# Mutating a nanobody against an acidic face of TreQ

The site on TreQ posed a problem of charge and water. Aspartates and glutamates crowded around a few phenylalanines and leucines, so a binder had to cover hydrophobic surface while accommodating carboxylates that are costly to desolvate.

Target sequence: MIMYEKFISTKEMLHRLIDDTDKEIIRYYTGKKVQISSELLEELELESEDDIVWTIYAVTVFDDCLFFDVEHGDDDLQDLEIDDLIFL

Starting nanobody (VHH): QVQLVESGGGLVQAGGSLRLSCAASGFTGYIRMVWWYRQAPGKEREWVAAIYVKSGKTWYADSVKGRFTISRDNAKNTVYLQMNSLKPEDTAVYYCNVRVNRKDGGSEAYWGQGTQVTVSA

Here is the predicted structure of the unmutated complex.
């Protein structure tokens, strides 16, 4: 089967590629298990919780920067940068 | 008592400018990011801009890039959204939003009441 695209602007094609990349980044990280860095644990006064495993449930994709939301049970932490996380 | 108060909305003609403010008070922890959203009648709330407080780095939705600028004044604990070259499509209630990570390992989202921006043709 041959599929023809009659009117796709270069700009529309570039937007589709960017959107697809963002979706792949989100899919890759969502569900990953992480621990929280010692620096963030200290900032939040959670040093006694250093062995808790958190799950990434949301990813915000900016141009070249990612922010993560993580959860454990009924608790969550939001707007974390990649350096706040230790991937397992 | 935690409060977020937006101000600066109003009626403006297309091509005009407005500056919105989000004043935060009563927070006992650090705010990592401040977000601006907007919601037009009958539409879902959409993200507009964000600023990372520590570095001052900013991000914008494609629909507002080059026209809107988010900034902060740490002395007043206030974030601004400068809106230039306004279009009728920018008509919406504008909200600021912050998320605070609590000591008990949870988080809380705070929203202002919103400020109306109306752009006439």
């Amino acid at each position: 089967m041959i599929m023809y695209e009659k009117f796709i602007s270069t700009k529309e094609m570039l937007h589709r590629l960017i959107d697809d990349t963002d979706k792949e980044i989100i899919r890759y990280y969502t569900g990953k298990k992480v621990q929280i860095s010692s620096e963030l644990l200290e900032e939040l006064e959670l040093e006694s919780e250093d062995d808790i495993v958190w799950t990434i449930y949301a990813v915000t994709v900016f141009d070249d920067c990612l922010f993560f939301d993580v959860e454990h049970g009924d608790d969550d932490l939001q707007d974390l940068e990649i350096d706040d996380l230790i991937f397992l | 008592q935690v409060q977020l108060v937006e101000s600066g909305g109003g009626l403006v003609q297309a091509g005009g400018s407005l500056r919105l403010s989000c004043a935060a008070s009563g927070f006992t922890g650090y705010i990592r990011m401040v977000w601006w959203y907007r919601q037009a009648p009958g539409k879902e709330r959409e993200w507009v801009a964000a600023i990372y407080v520590k570095s001052g780095k900013t991000w914008y939705a494609d629909s507002v890039k080059g026209r809107f600028t988010i900034s902060r004044d740490n002395a007043k604990n206030t974030v601004y959204l400068q809106m230039n070259s306004l279009k009728p499509e920018d008509t919406a209630v504008y909200y600021c939003n912050v998320r605070v990570n609590r000591k008990d390992g949870g988080s809380e989202a705070y929203w202002g009441q919103g400020t109306q921006v109306t752009v006439s043709a």

Numbering runs sequentially along each chain and follows no antibody scheme. All structures and outcomes here were computed, and none was confirmed by experiment. Each variant was made from the parent, the best design up to that point.

## Variant 1: Y52R and G106P

Binder Y52, in CDR2, lay against target F67 and hydrogen-bonded to E81, while G106, in CDR3, grazed target D75, D76 and L77. The predicted effect of the pair on affinity was strongly beneficial, and the variant became the parent. R52 formed salt bridges with target E43 and E81, whereas P106 only brushed D74 and D76. A cation plausibly suited the clustered acids, and proline may have stiffened the loop, but their contributions were not separated here.

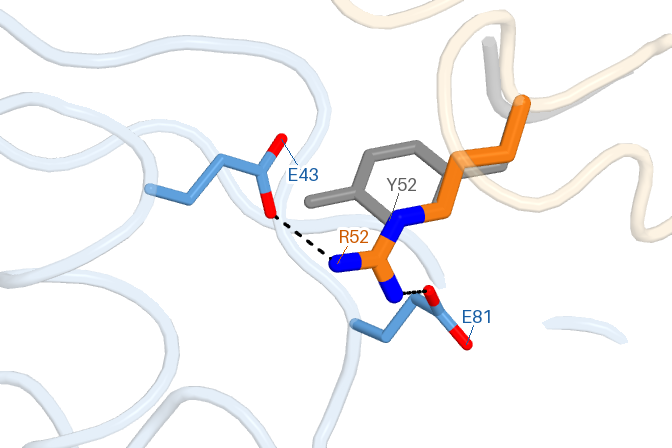
Y52R beside target E43 and E81 (blue), with the old side chain (gray) overlaid on the pose of the new one (orange). Here and below, any dashes link polar atoms that lie close in one sampled model; the text follows the consensus of the predictions, so the two can differ.

## Variant 2: R99N

In CDR3, R99 had salt bridges to target D69 and D79 and rested against Q78. Taken alone, R99N was predicted to tighten binding, and it was carried forward. N99 stayed against Q78 and hydrogen-bonded to D79, while binder R32 also settled against D79. A compact amide may have fitted this spot well enough to outweigh the lost salt bridges.

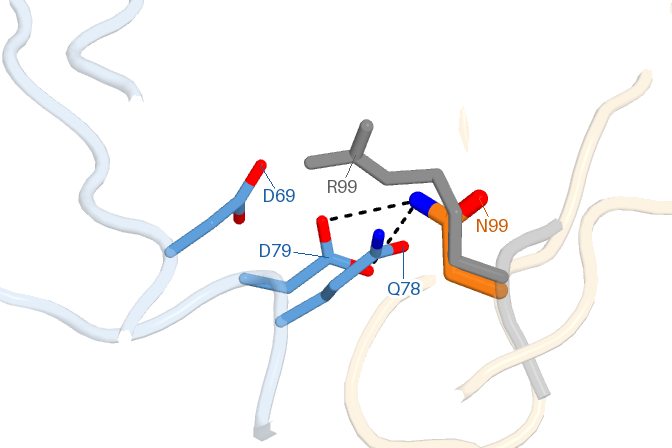
R99N with target D69, Q78 and D79.

## Variant 3: R32Y and R52V

R32, in CDR1, paired with target E43, E81 and D84 and hydrogen-bonded to the D79 backbone. Binder R52 also paired with E43. Computed affinity after both mutations stood far below that of the parent, which was kept. The binder could not be placed reliably, so new contacts were unknown. Removing both cations probably left the acidic cluster poorly compensated.

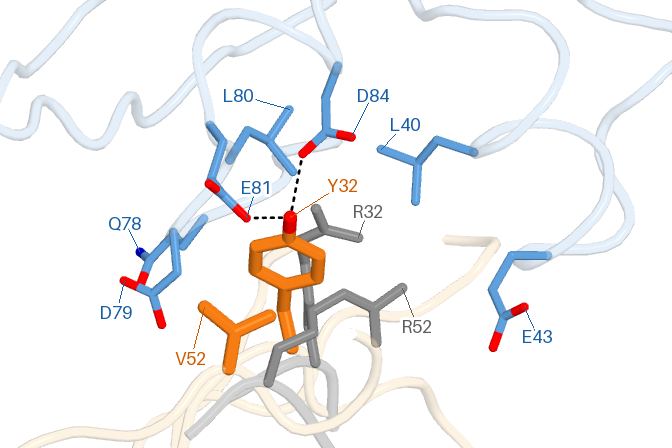
R32Y and R52V with target residues including E43, E81 and D84.

## Variant 4: R32K and P106Y

Binder R32 engaged target E43, D79, E81 and D84, while P106 skimmed target D74 and D76. Following these mutations, the modelled complex was much less stable, and the variant was dropped. No dependable binding geometry emerged. Lysine preserved the charge, so the cause may have been its different hydrogen-bonding geometry, the replacement of a rigid proline with a bulky ring, or both.

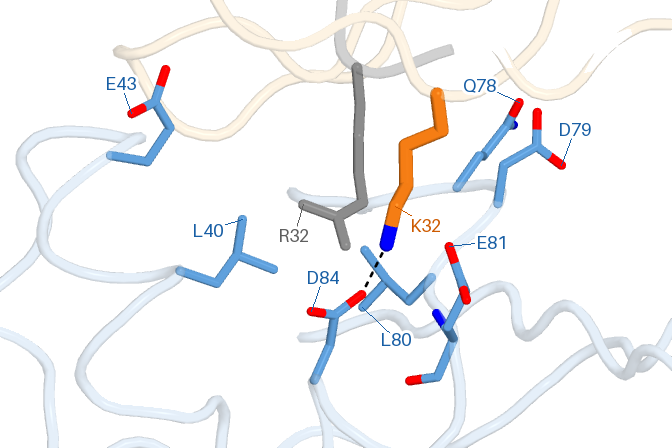
R32K with target residues including E43, D79, E81 and D84.

## Variant 5: Y30M and R52E

Y30, in CDR1, lay across target E43 and L44 and hydrogen-bonded to E43, the salt-bridge partner of binder R52. The mutations undermined the predicted interaction and were not kept. M30 still covered E43 and L44 but lacked the hydrogen bond. E52 brought negative charge close to target E43 and E81, and binder R32 lost its bridge to E43. Repulsion was a likely contributor, though Y30M may have shared the cost.

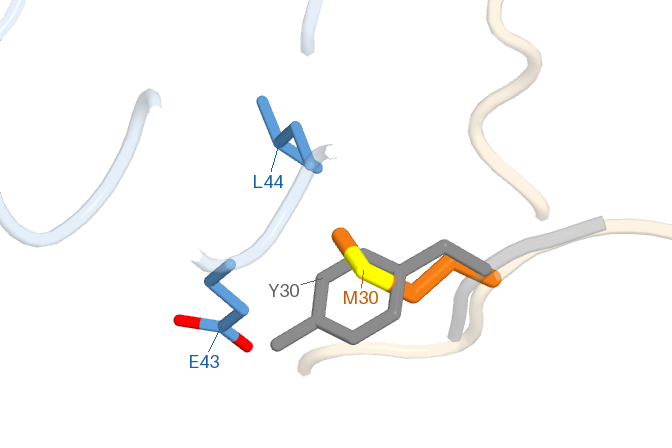
Y30M with target E43 and L44.

## Variant 6: R52Y

This reversion replaced the binder arginine that paired with target E43. By prediction it impaired binding severely, so R52 stayed. Y52 regained its contact with target F67 and its hydrogen bond to E81, but binder R32 lost its E81 salt bridge and its bond to the D79 backbone. The single mutation showed that arginine mattered in its own right, probably because a neutral ring could not offset the surrounding negative charge.

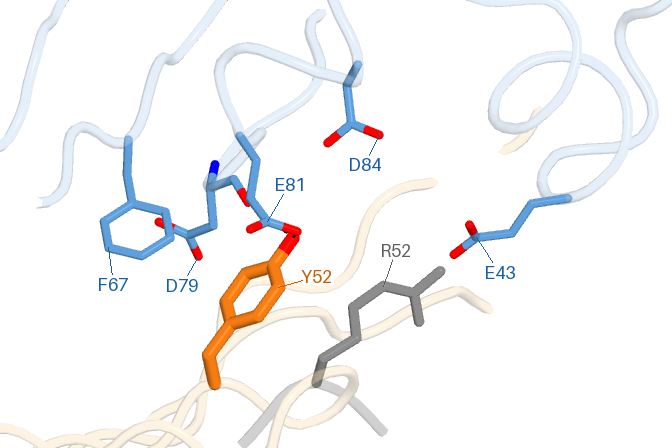
R52Y with target E43, F67, D79, E81 and D84.

## Variant 7: R32Y and S107P

Binder R32 bridged to target E43, E81 and D84, while S107, in CDR3, hydrogen-bonded to target D76 and touched Q78. Essentially no effect on affinity was predicted, and the parent remained. Y32 hydrogen-bonded to the target backbone at Q78, D79 and L80, and P107 rested on D76 and Q78. Binder R52 gained a salt bridge to target D84, and binder K57 gained one to D83. These contacts may have made up for the lost arginine.

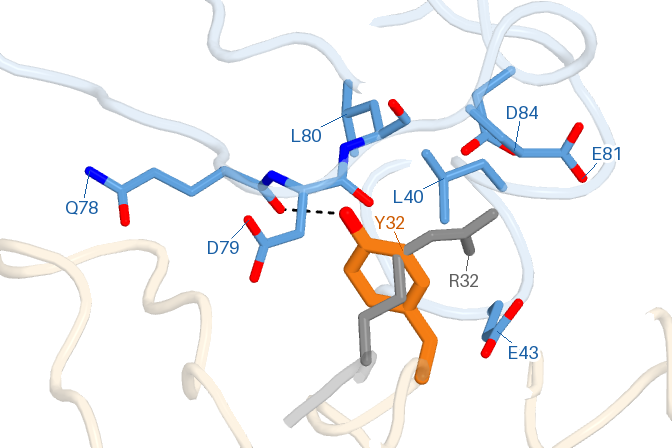
R32Y with target residues including Q78, D79, L80 and D84.

## Variant 8: Y30F and R32A

These CDR1 mutations removed the hydroxyl of Y30, a hydrogen-bond partner of target E43, and the R32 side chain that reached E43, E81 and D84. The variant was expected to bind about as tightly as the parent and was not adopted. F30 kept contact with target L44, while A32 scarcely reached Q78 and D79. Binder R52 again picked up D84, suggesting that it could partly cover for a missing R32.

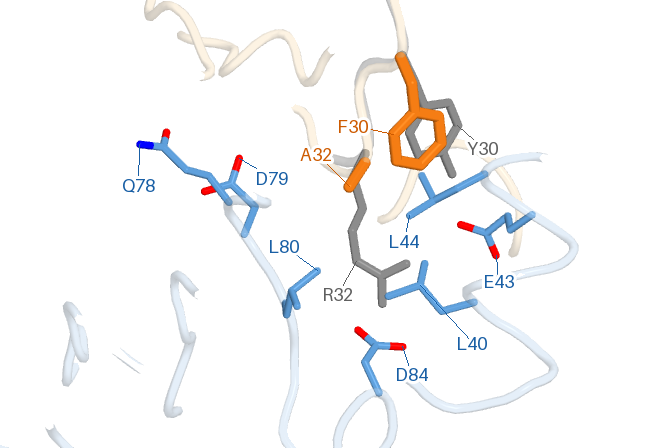
Y30F and R32A with target residues including E43, L44, Q78 and D79.

## Variant 9: R52S and K54Y

In CDR2, R52 formed a salt bridge with target E43, and K54 leaned against the same glutamate. Predicted affinity after the pair stood below that of the parent, and neither was retained. S52 had no persistent target contact, while Y54 still lay against E43. Losing positive charge beside this acid was a plausible cause, but it could not be assigned to either mutation alone.

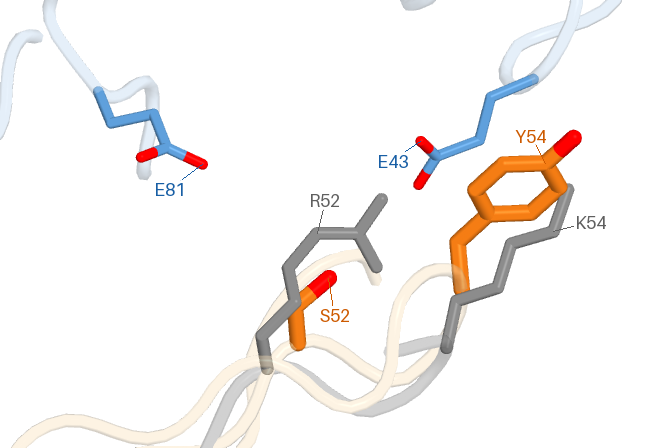
R52S and K54Y with target E43 and E81.

## Variant 10: M33F

M33, in CDR1, sat against target F67 and D79. Following M33F, the modelled complex was far less stable, and methionine stayed. F33 touched the same residues and also E81, but binder Y37 lost contact with target F62, and binder K57 lost a salt bridge to E81. The rigid ring may have disturbed neighbours that the flexible methionine accommodated.

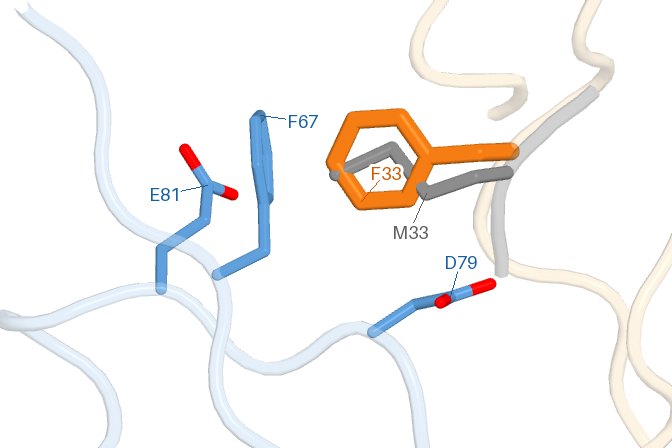
M33F with target F67, D79 and E81.

## Variant 11: N101D and S107G

In CDR3, N101 touched target L77 and hydrogen-bonded to the Q78 backbone, while S107 bonded to D76 and touched Q78. Together the mutations reinforced the predicted interaction, and this variant became the parent. D101 lay against target L44 and L77, and G107 kept a backbone hydrogen bond to D76.

Nearby, binder R52 gained a salt bridge to target D84, and binder R32 and N99 gained hydrogen bonds to Q78, although R32 gave up its bridges to E43 and E81. The direct contacts did not explain why an added acid suited this surface. The benefit may have come from the wider rearrangement.

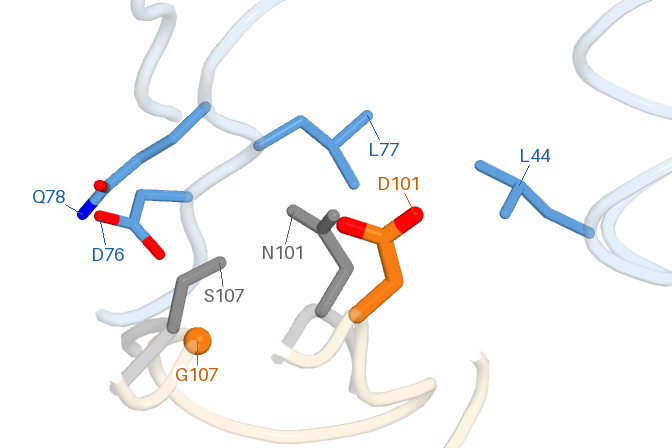
N101D and S107G with target L44, D76, L77 and Q78.

## Variant 12: M33F and D104G

In the new parent, M33 only grazed target F67 and D79, and D104, in CDR3, was similarly loose against target D75. The pair was predicted to impair binding and was discarded. F33 pressed more closely on F67 and D79, while G104 remained peripheral. Binder W35 lost its hydrogen bond to D79, which was consistent with crowding by the ring, though the role of D104G was unresolved.

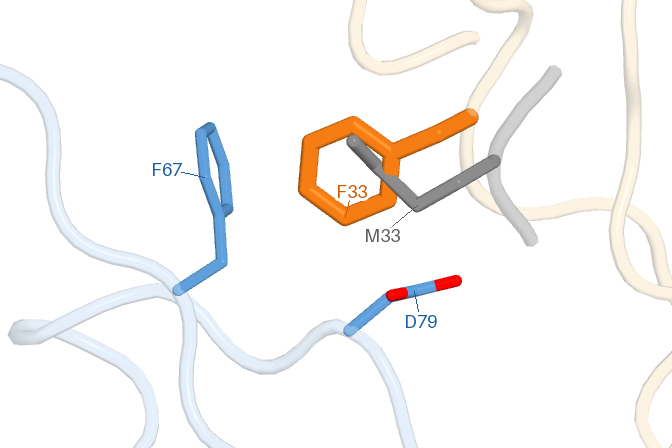
M33F with target F67 and D79.

## Variant 13: D101L and P106G

Binder D101 contacted target L44 and L77, and P106 lightly touched the target from D74 to D76. The computed effect on affinity was strongly detrimental, leaving the parent in place. L101 added contact with target Q78, and G106 stayed marginal. Binder R32 traded its Q78 backbone bond for salt bridges to E81 and D84, while R52 lost D84. Either a more flexible CDR3 or a rearrangement around leucine could have been responsible.

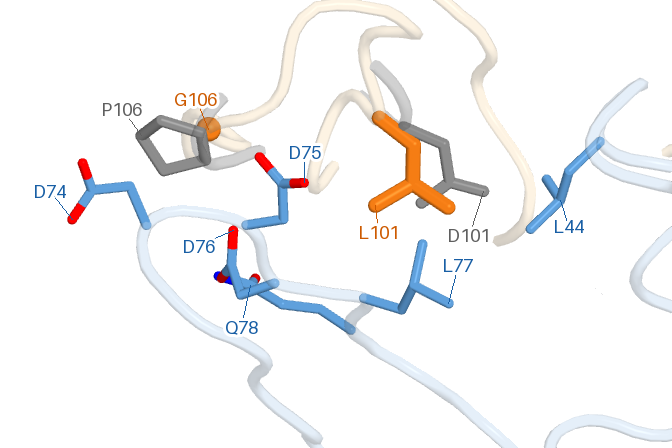
D101L and P106G with target L44 and D74 through Q78.

## Variant 14: M33F

Binder M33, in light contact with target F67 and D79, was now mutated with D104 intact. Taken alone, M33F was predicted to make binding much weaker than the parent's, and it was dropped. F33 lay against both target residues, but binder W35 lost its contact with F62 and its hydrogen bond to D79. As before, closer packing at position 33 seemed to come at the expense of neighbouring contacts.

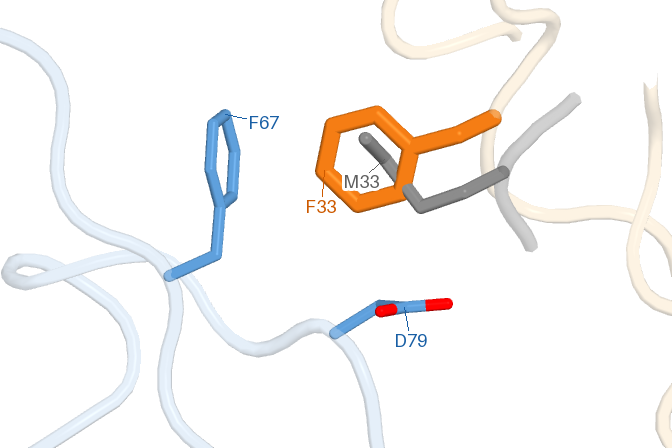
M33F beside target F67 and D79.

## Variant 15: M33K and R52M

Binder M33 brushed target F67 and D79, while R52 formed salt bridges with E43, E81 and D84. Modelled affinity after these mutations stood far below that of the parent, which was retained. The placement was too uncertain to assign contacts. A lysine at position 33 apparently could not replace the charge removed from position 52, and it may have carried its own burial cost.

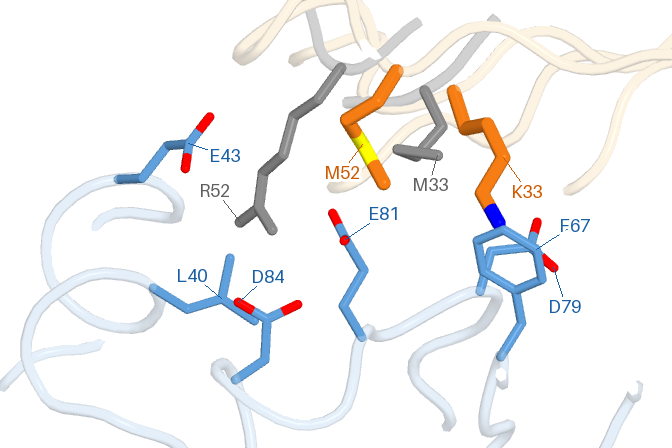
M33K and R52M with target residues including E43, F67, D79, E81 and D84.

## Variant 16: R52Y

The reversion was repeated in this parent, where binder R52 bridged target E43, E81 and D84. Following R52Y, the computed complex was much less stable, and arginine was kept. Y52 returned to target F67 and E81, the binder shifted, and its Y30 lost hold of E43. Aromatic contact and a hydrogen bond again appeared to be a poor exchange for charge pairing.

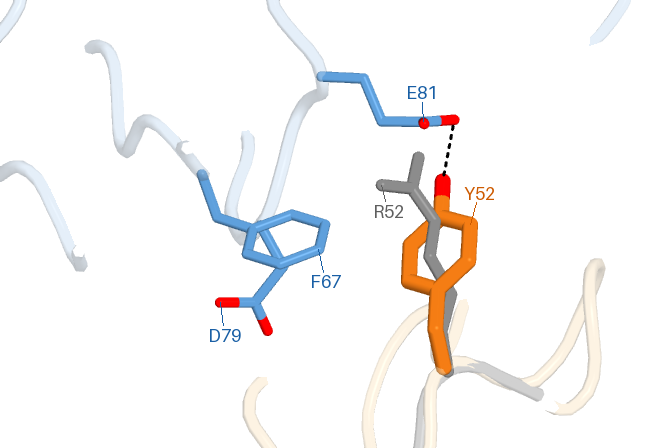
R52Y with target F67, D79 and E81, the old binder overlaid on the new pose.

## The final design

The best design was variant 11, carrying Y52R, R99N, N101D, G106P and S107G. Its interface was modelled with confidence, and its predicted binding was far better than that of the starting nanobody.

Final sequence: QVQLVESGGGLVQAGGSLRLSCAASGFTGYIRMVWWYRQAPGKEREWVAAIRVKSGKTWYADSVKGRFTISRDNAKNTVYLQMNSLKPEDTAVYYCNVNVDRKDGPGEAYWGQGTQVTVSA

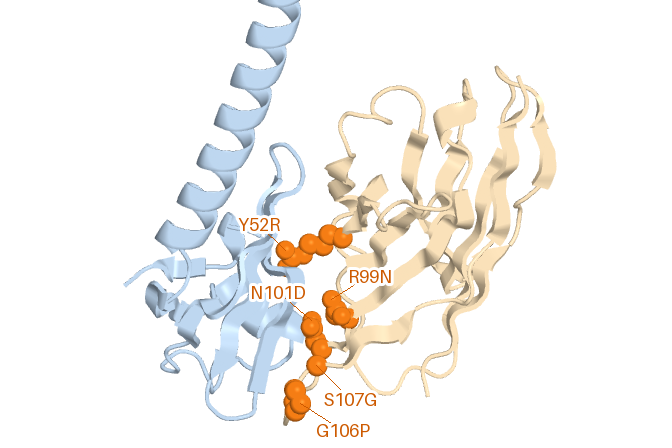
The final complex, with the target pale blue, the binder pale orange and the side chains changed from the start as orange spheres.

## What TreQ wanted from a binder

The predictions most clearly favored arginine at binder position 52, facing target E43, E81 and D84. Every variant that removed it fared worse. Binder W35, Y37, W47 and W59 covered the hydrophobic patch of target F62, C65 and F67, while binder K57, K65 and K103 paired with surrounding acids, although none of these positions was varied.

Positive charge was not favored everywhere. At binder position 99, a small hydrogen-bonding amide beside target Q78 and D79 outperformed arginine. Position 32 tolerated tyrosine or alanine in double mutants that retained R52. In CDR3, the predictions favored designs with P106 and with the D101 and G107 pair, but none of these residues was tested alone.

At binder position 33, the predictions favored flexible methionine. They argued against phenylalanine there, against a neutral or acidic residue at position 52 and, more tentatively, against giving up the proline at position 106.